# Minibinder changes against a DUF1801 domain-containing protein

The binder covered a surface of strands and neighboring loops on a DUF1801 domain-containing protein from Methanobacteriales, where aromatic and aliphatic side chains lay among polar groups. All structures were computed, and every statement about binding is a prediction from a modeled interface rather than a measurement.

Target sequence: MAERVKLDEYLGDYPRDIQILSRKLRDLILDIEPEFDEVIRWNNLTYGRGKMLMAIVIHKKHLNLEFANGRSLVESGFPLEGTGKNLRHLKILTEPDLESDLLRKIIKKIHRNRFK

Starting 64-residue binder: MLTPEEKENLFGQMYLSGLADVAANMTEEEIKAEIRKRFEAKGVEVTDEEVEKLYQLYVDFELN

The predicted pose of the binder on its target:
């Protein structure tokens, strides 16, 4: 059974716009894979199966969705930012950024890669 | 003085906000030095043992 973070308590002090984006991004992730673990780590919401695959990282006026296997996603053709060995991210500034097919395809790809 | 848990949280924030990018082509000792440098910049003291534990977290996330 996947335990869920009490999102109101976690987000309590953040600006309203950040709270709306965070809730929508979290809902999108769990809509695609309801069986992801949801764990707070390093004060961030994280999602995965047995380890962190994605993290929602809150910045002052935007979110980054961070991908642990981001290098492999870039090699598969997804346009991500970052220069780490593996870590990559997408910047999410506004609600339209959450409605893109690109974001949905990336999250579905992460799920598919875990079951190859 | 920060607790071990607070230092781990600070490290994770550093990792997600830029250390992962910087460390990509560094040796183990260079990464440990970068961790010390970033903690010192925040005014937070770390022991050699703490830096070793934080380096192991970096390895665990980049290799797992």
């Amino acid at each position: 059974m996947a335990e869920r973070v009490k999102l109101d308590e976690y987000l309590g002090d953040y600006p309203r716009d950040i709270q709306i984006l965070s809730r929508k991004l979290r809902d999108l992730i769990l809509d695609i894979e309801p069986e992801f673990d949801e764990v707070i780590r390093w004060n961030n919401l994280t999602y995965g199966r047995g380890k962190m695959l994605m993290a929602i990282v809150i910045h002052k006026k935007h979110l980054n969705l961070e991908f642990a296997n981001g290098r492999s996603l870039v090699e598969s053709g997804f346009p991500l930012e970052g220069t780490g060995k593996n870590l990559r991210h997408l910047k999410i500034l506004t609600e339209p950024d959450l409605e893109s097919d690109l974001l949905r395809k990336i999250i579905k790809k992460i799920h598919r890669n875990r079951f190859k | 003085m920060l607790t071990p848990e607070e230092k781990e949280n600070l490290f994770g924030q550093m990792y997600l906000s830029g250390l992962a990018d910087v460390a990509a082509n560094m040796t183990e000792e260079e990464i440990k030095a970068e961790i010390r440098k970033r903690f010192e910049a925040k005014g937070v003291e770390v022991t050699d043992e703490e830096v070793e534990k934080l380096y192991q977290l970096y390895v665990d996330f980049e290799l797992n």

Binder helix 1 lay against target W42, V57, E66 and L87, helix 2 against the G82–L87 loop, and helix 4 against R41, W42 and N86. Each trial changed the incumbent, the best design so far, and was compared with it.

## Trial 1: G12A

Binder G12, in helix 1, grazed target W42. Alanine was computed to be unfavorable, and the complex could not be modeled reliably. Even a methyl group may have crowded the tryptophan.

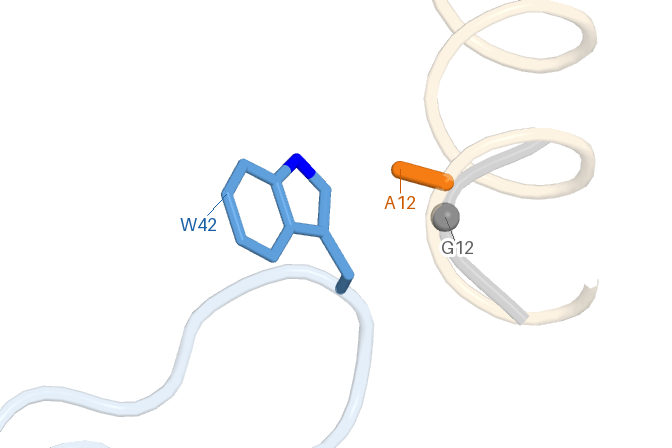
G12A beside target W42, with the old side chain gray, the new one orange and target residues blue. The close-ups each come from a single predicted structure, whose polar contacts are dashed; the text follows the consensus of the predictions, so the two can differ.

## Trial 2: L16V and L57W

Binder L16, in helix 1, contacted target W42, V57, E66 and L87, while L57, in helix 4, had no consistent partner. The pair was predicted to be harmful and left the binder's placement uncertain. Valine's shorter reach or tryptophan's bulk could have been responsible.

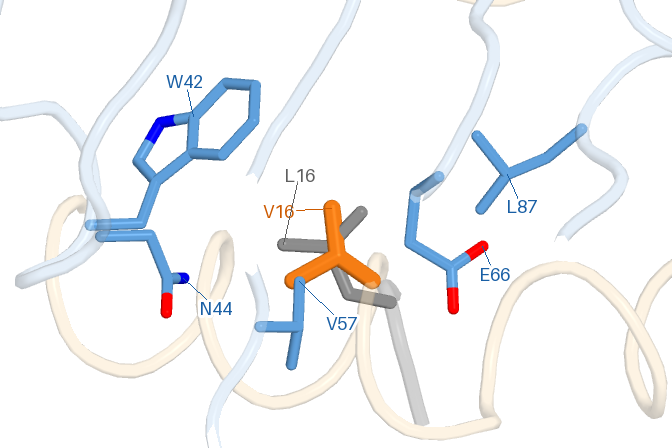
L16V with target W42, V57, E66 and L87.

## Trial 3: L16S

Binder L16, between target W42, V57 and L87, was next changed alone. Serine made the design much less likely to bind, by the model, and no dependable arrangement emerged. A small polar residue probably left this hydrophobic patch uncovered.

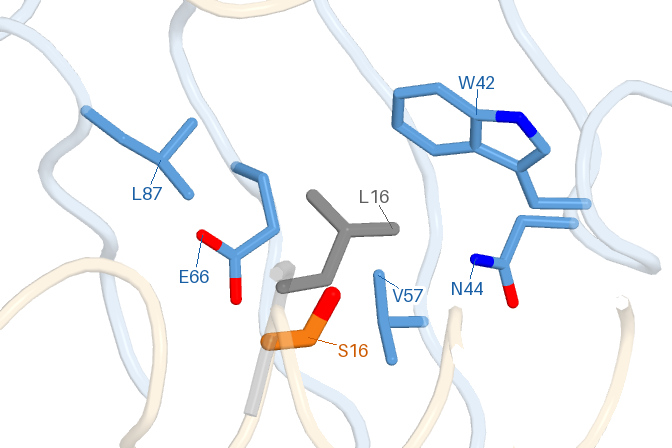
L16S with target W42, V57, E66 and L87.

## Trial 4: N9Q

Binder N9, in helix 1, rested against target W42. Glutamine was predicted to be harmless but no improvement, so asparagine stayed. The longer amide kept the contact, suggesting some tolerance of length here.

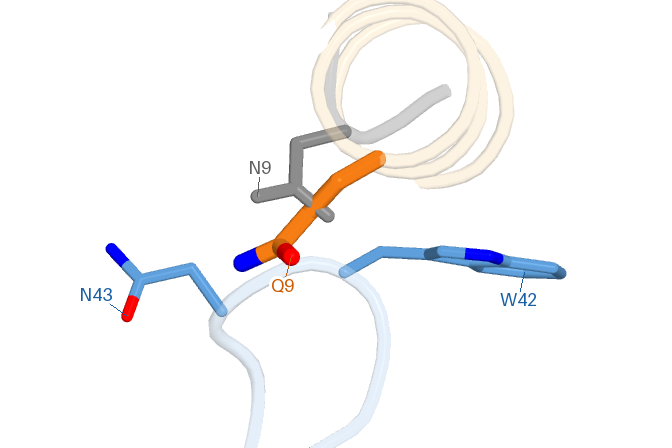
N9Q near target W42 and N43.

## Trial 5: D21P

Binder D21, in helix 2, touched target G82 and T83 and hydrogen-bonded to the backbone of T83 and G84. Proline was expected to hurt severely, and the docking became uncertain. Its side chain cannot form those bonds and may have distorted the helix.

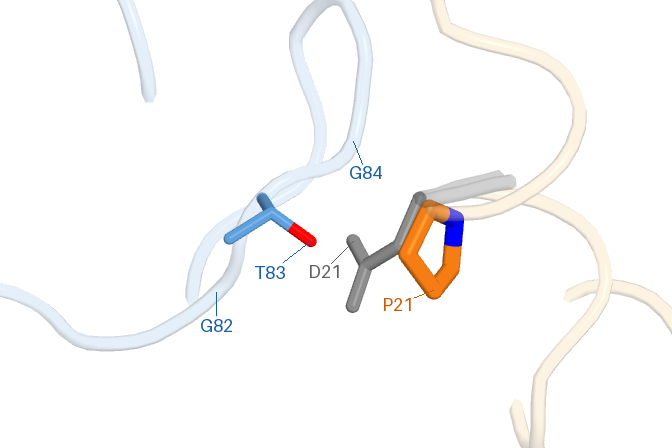
D21P beside target G82, T83 and G84.

## Trial 6: A24Q

Binder A24, in helix 2, sat against target G84. The change to glutamine was computed to be unfavorable, with no trustworthy complex. So close an approach to a glycine probably left little room for a long side chain.

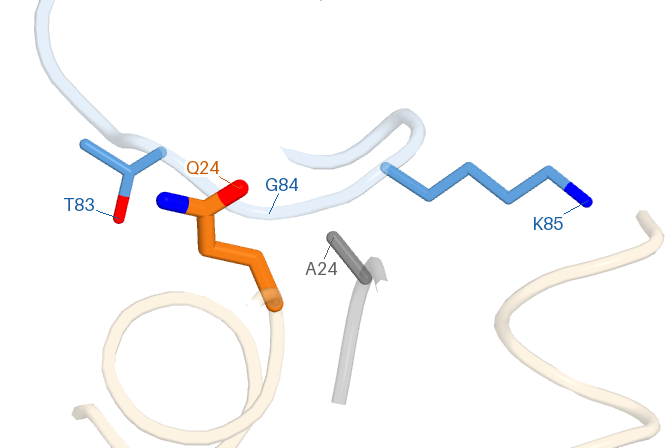
A24Q beside target T83, G84 and K85.

## Trial 7: L16Y

Tyrosine replaced binder L16 amid target W42, V57, E66 and L87. This design was far more likely to bind, by the model, and became the incumbent. Y16 kept those contacts, reached target A55 and hydrogen-bonded to R41, while binder N9 and F11 gained contacts with target N43 and W42, respectively. The ring plausibly filled the patch more fully in this setting.

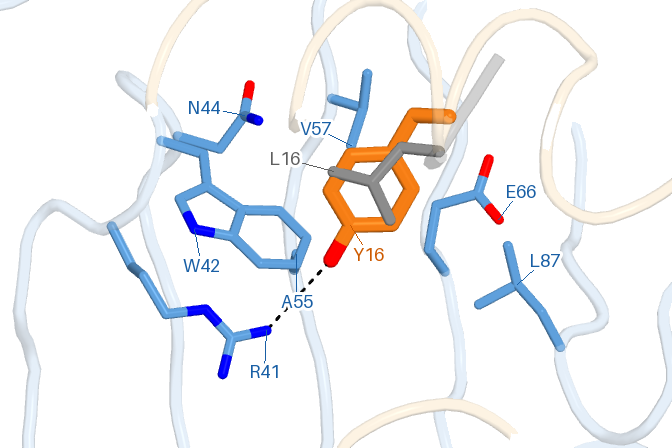
L16Y with target R41, W42, A55, V57, E66 and L87.

## Trial 8: D21H

Binder D21, still bonded to the backbone of target T83 and G84, became histidine. The change was predicted to be very harmful. Yet H21 retained those bonds, added one to target E66, and touched G82, L87 and H89, although binder E62 lost a bond to the target's N86 backbone. The contacts did not readily explain the result, but a carboxylate may suit this loop better.

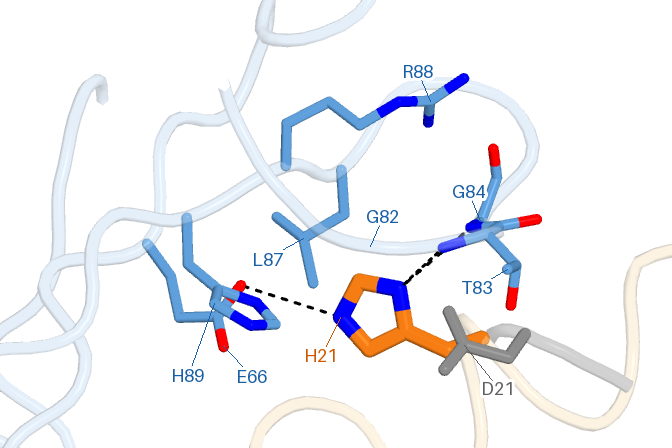
D21H with target E66, T83, G84, L87 and H89.

## Trial 9: Y16F

Binder Y16 covered the hydrophobic patch and hydrogen-bonded to target R41. Removing its hydroxyl was expected neither to help nor to hurt, and tyrosine remained. F16 lost target R41 and A55, gained N44 and kept the other contacts, so the hydrogen bond appeared dispensable.

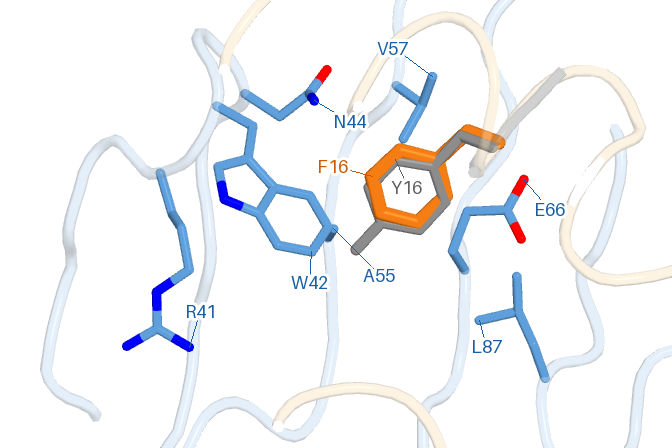
Y16F with target R41, W42, N44, V57 and L87.

## Trial 10: F11L and A20P

Binder F11, in helix 1, touched target W42, and A20, in helix 2, touched L87. Together the changes were computed to be unfavorable. L11 had no steady partner, P20 only brushed target G84 and L87, and binder A24 lost G84. Either the missing ring or a disturbed helix could have loosened the fit.

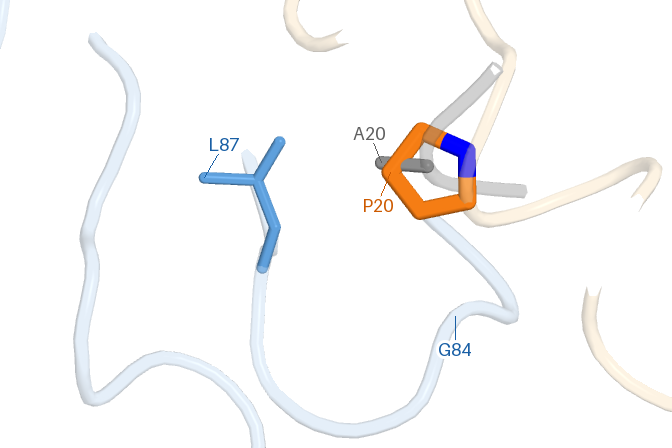
A20P near target G84 and L87.

## Trial 11: Y16L and N64E

Binder Y16 spanned the patch from target R41 to L87, whereas the terminal N64 skimmed K51. The double change was expected to hurt badly. L16 lost target R41, A55 and E66, and binder F11 and Y15 left W42, while E64 still only skimmed K51. Poorer coverage of the patch was a possible cause, but the two changes were not separated.

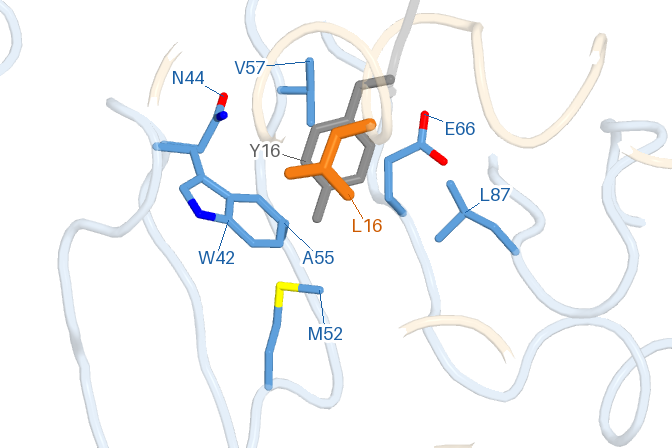
Y16L with target W42, N44, A55, V57, E66 and L87.

## Trial 12: Y16D and F61M

Binder Y16 occupied the hydrophobic patch, and F61, in helix 4, lay against target R41 and W42. The variant was much less likely to bind, by the model, and could not be placed with confidence. Burying aspartate near target E66 was probably costly, though losing the F61 ring may also have mattered.

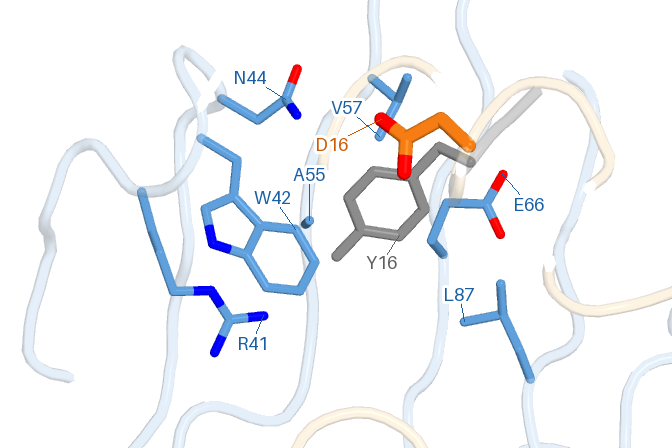
Y16D laid onto the incumbent's pose, with target W42, V57, E66 and L87.

## Trial 13: S17R

Binder S17, in helix 1, made only slight contact with target H59. Arginine was predicted to be helpful and joined Y16 in the incumbent. R17 lay along H59 and hydrogen-bonded to the target's I58 backbone, apparently reaching a strand edge that serine could not. Binder L57 and F61 also gained contacts with target W42 and M52, respectively.

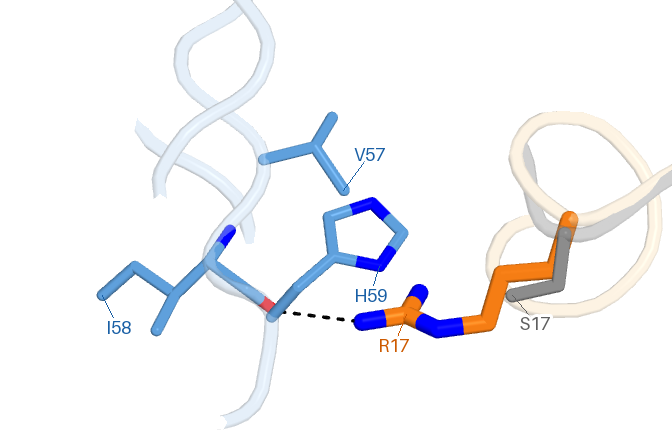
S17R with target V57, I58 and H59.

## Trial 14: L57M

Binder L57 now touched target W42. Methionine was computed to be roughly neutral and was not retained. M57 preserved the contact, suggesting that either aliphatic side chain could serve, although binder E8 lost target W42 and binder R17 lost H59.

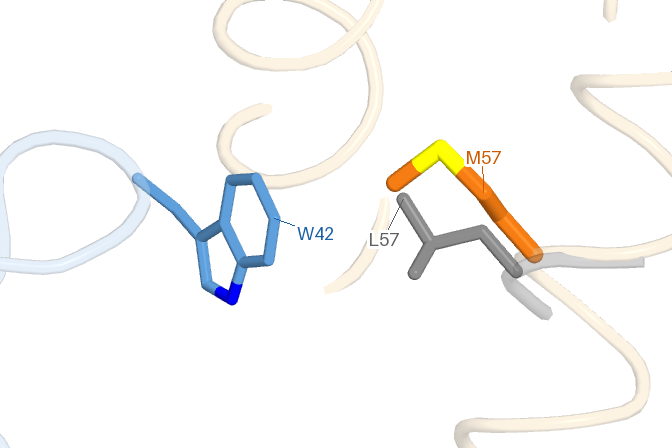
L57M beside target W42.

## Trial 15: Y15L and Y16L

In helix 1, binder Y15 touched target W42 and L87, while Y16 touched W42, V57, E66 and L87 but no longer bonded to R41. The paired change was computed to be favorable and was carried forward. L15 kept only W42, L16 kept all its predecessor's partners, and binder R17 and F61 gained target V57 and L87, respectively. Trimming both rings may have let the helices settle differently. Given trials 7 and 11, the preference at position 16 seemed to depend on its neighbors.

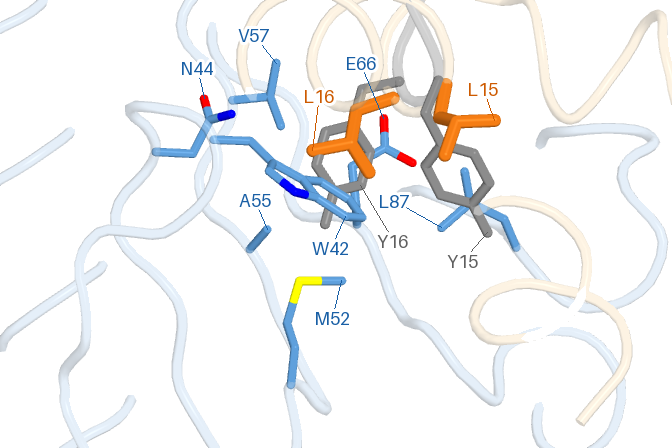
Y15L and Y16L with target W42, V57, E66 and L87.

## Trial 16: G12S and D21H

Binder G12 lightly touched target W42, and D21 held the T83–G84 backbone. Changing both was predicted to be highly harmful and yielded no reliable complex. Histidine had already fared poorly alone, and serine may have added crowding.

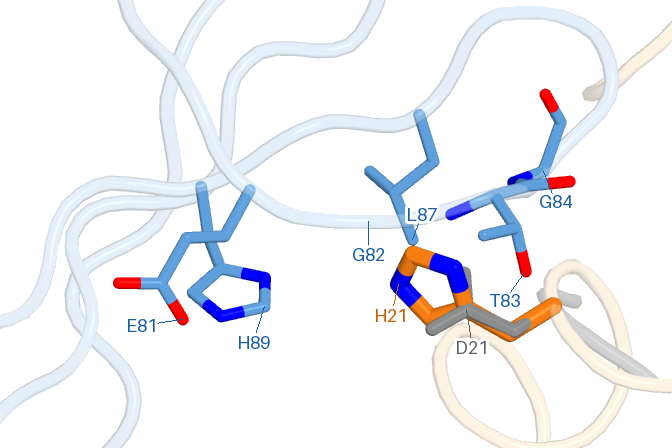
D21H laid onto the incumbent's pose, with target G82, T83, G84 and H89.

## Trial 17: F61R

Binder F61 nestled against target W42, M52 and L87. Arginine was expected to hurt greatly, and the binding geometry was left unresolved. A charged group probably made a poor substitute for a ring among these nonpolar side chains.

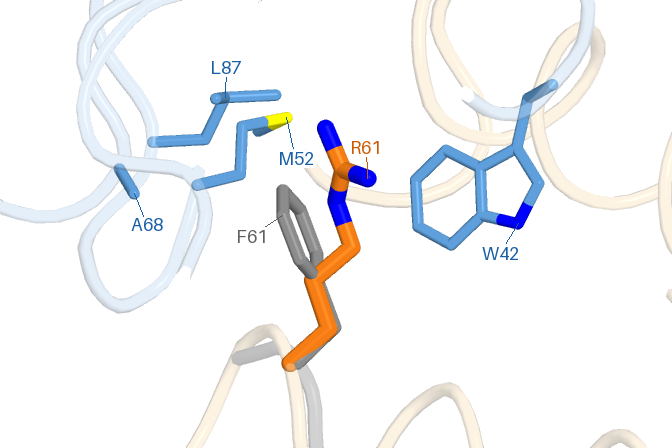
F61R laid onto the incumbent's pose, with target W42, M52, A68 and L87.

## The final design

The best design came from trial 15 and differed from the start by Y15L and S17R, position 16 having returned to leucine. It was far more likely to bind than the start, by the model, and its interface was predicted with confidence.

Final binder: MLTPEEKENLFGQMLLRGLADVAANMTEEEIKAEIRKRFEAKGVEVTDEEVEKLYQLYVDFELN

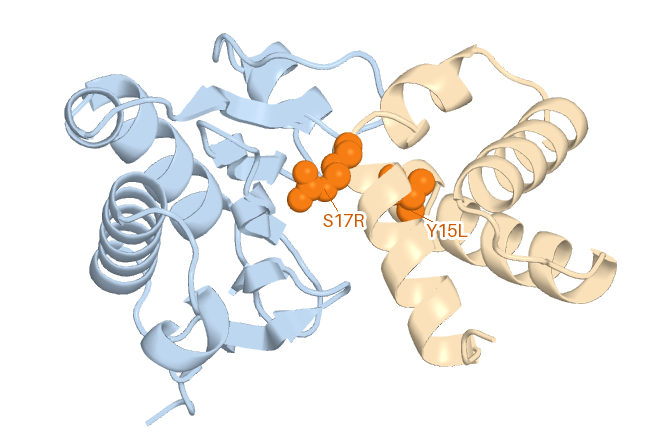
The final complex, with the target pale blue, the binder pale orange and side chains differing from the start as orange spheres.

## What the predictions favor

The predictions favored nonpolar cover for target W42, M52, V57 and L87, supplied by binder positions 15, 16, 57 and 61. Position 16 needed a substantial hydrophobic side chain: tyrosine or phenylalanine beside Y15, or leucine alongside L15 and R17. Position 61 favored phenylalanine, and position 57 accepted leucine or methionine.

Around this core, the modeled interface relied on hydrogen bonds to the target's backbone, from binder R17 to I58 and from binder D21 to T83 and G84. Binder Q13 and E62, never varied, added bonds at target W42 and K85–L87.

The predictions argued against small polar or charged residues in the hydrophobic core, larger side chains at binder G12 and A24, proline in helix 2, and histidine in place of D21, even where it made additional contacts.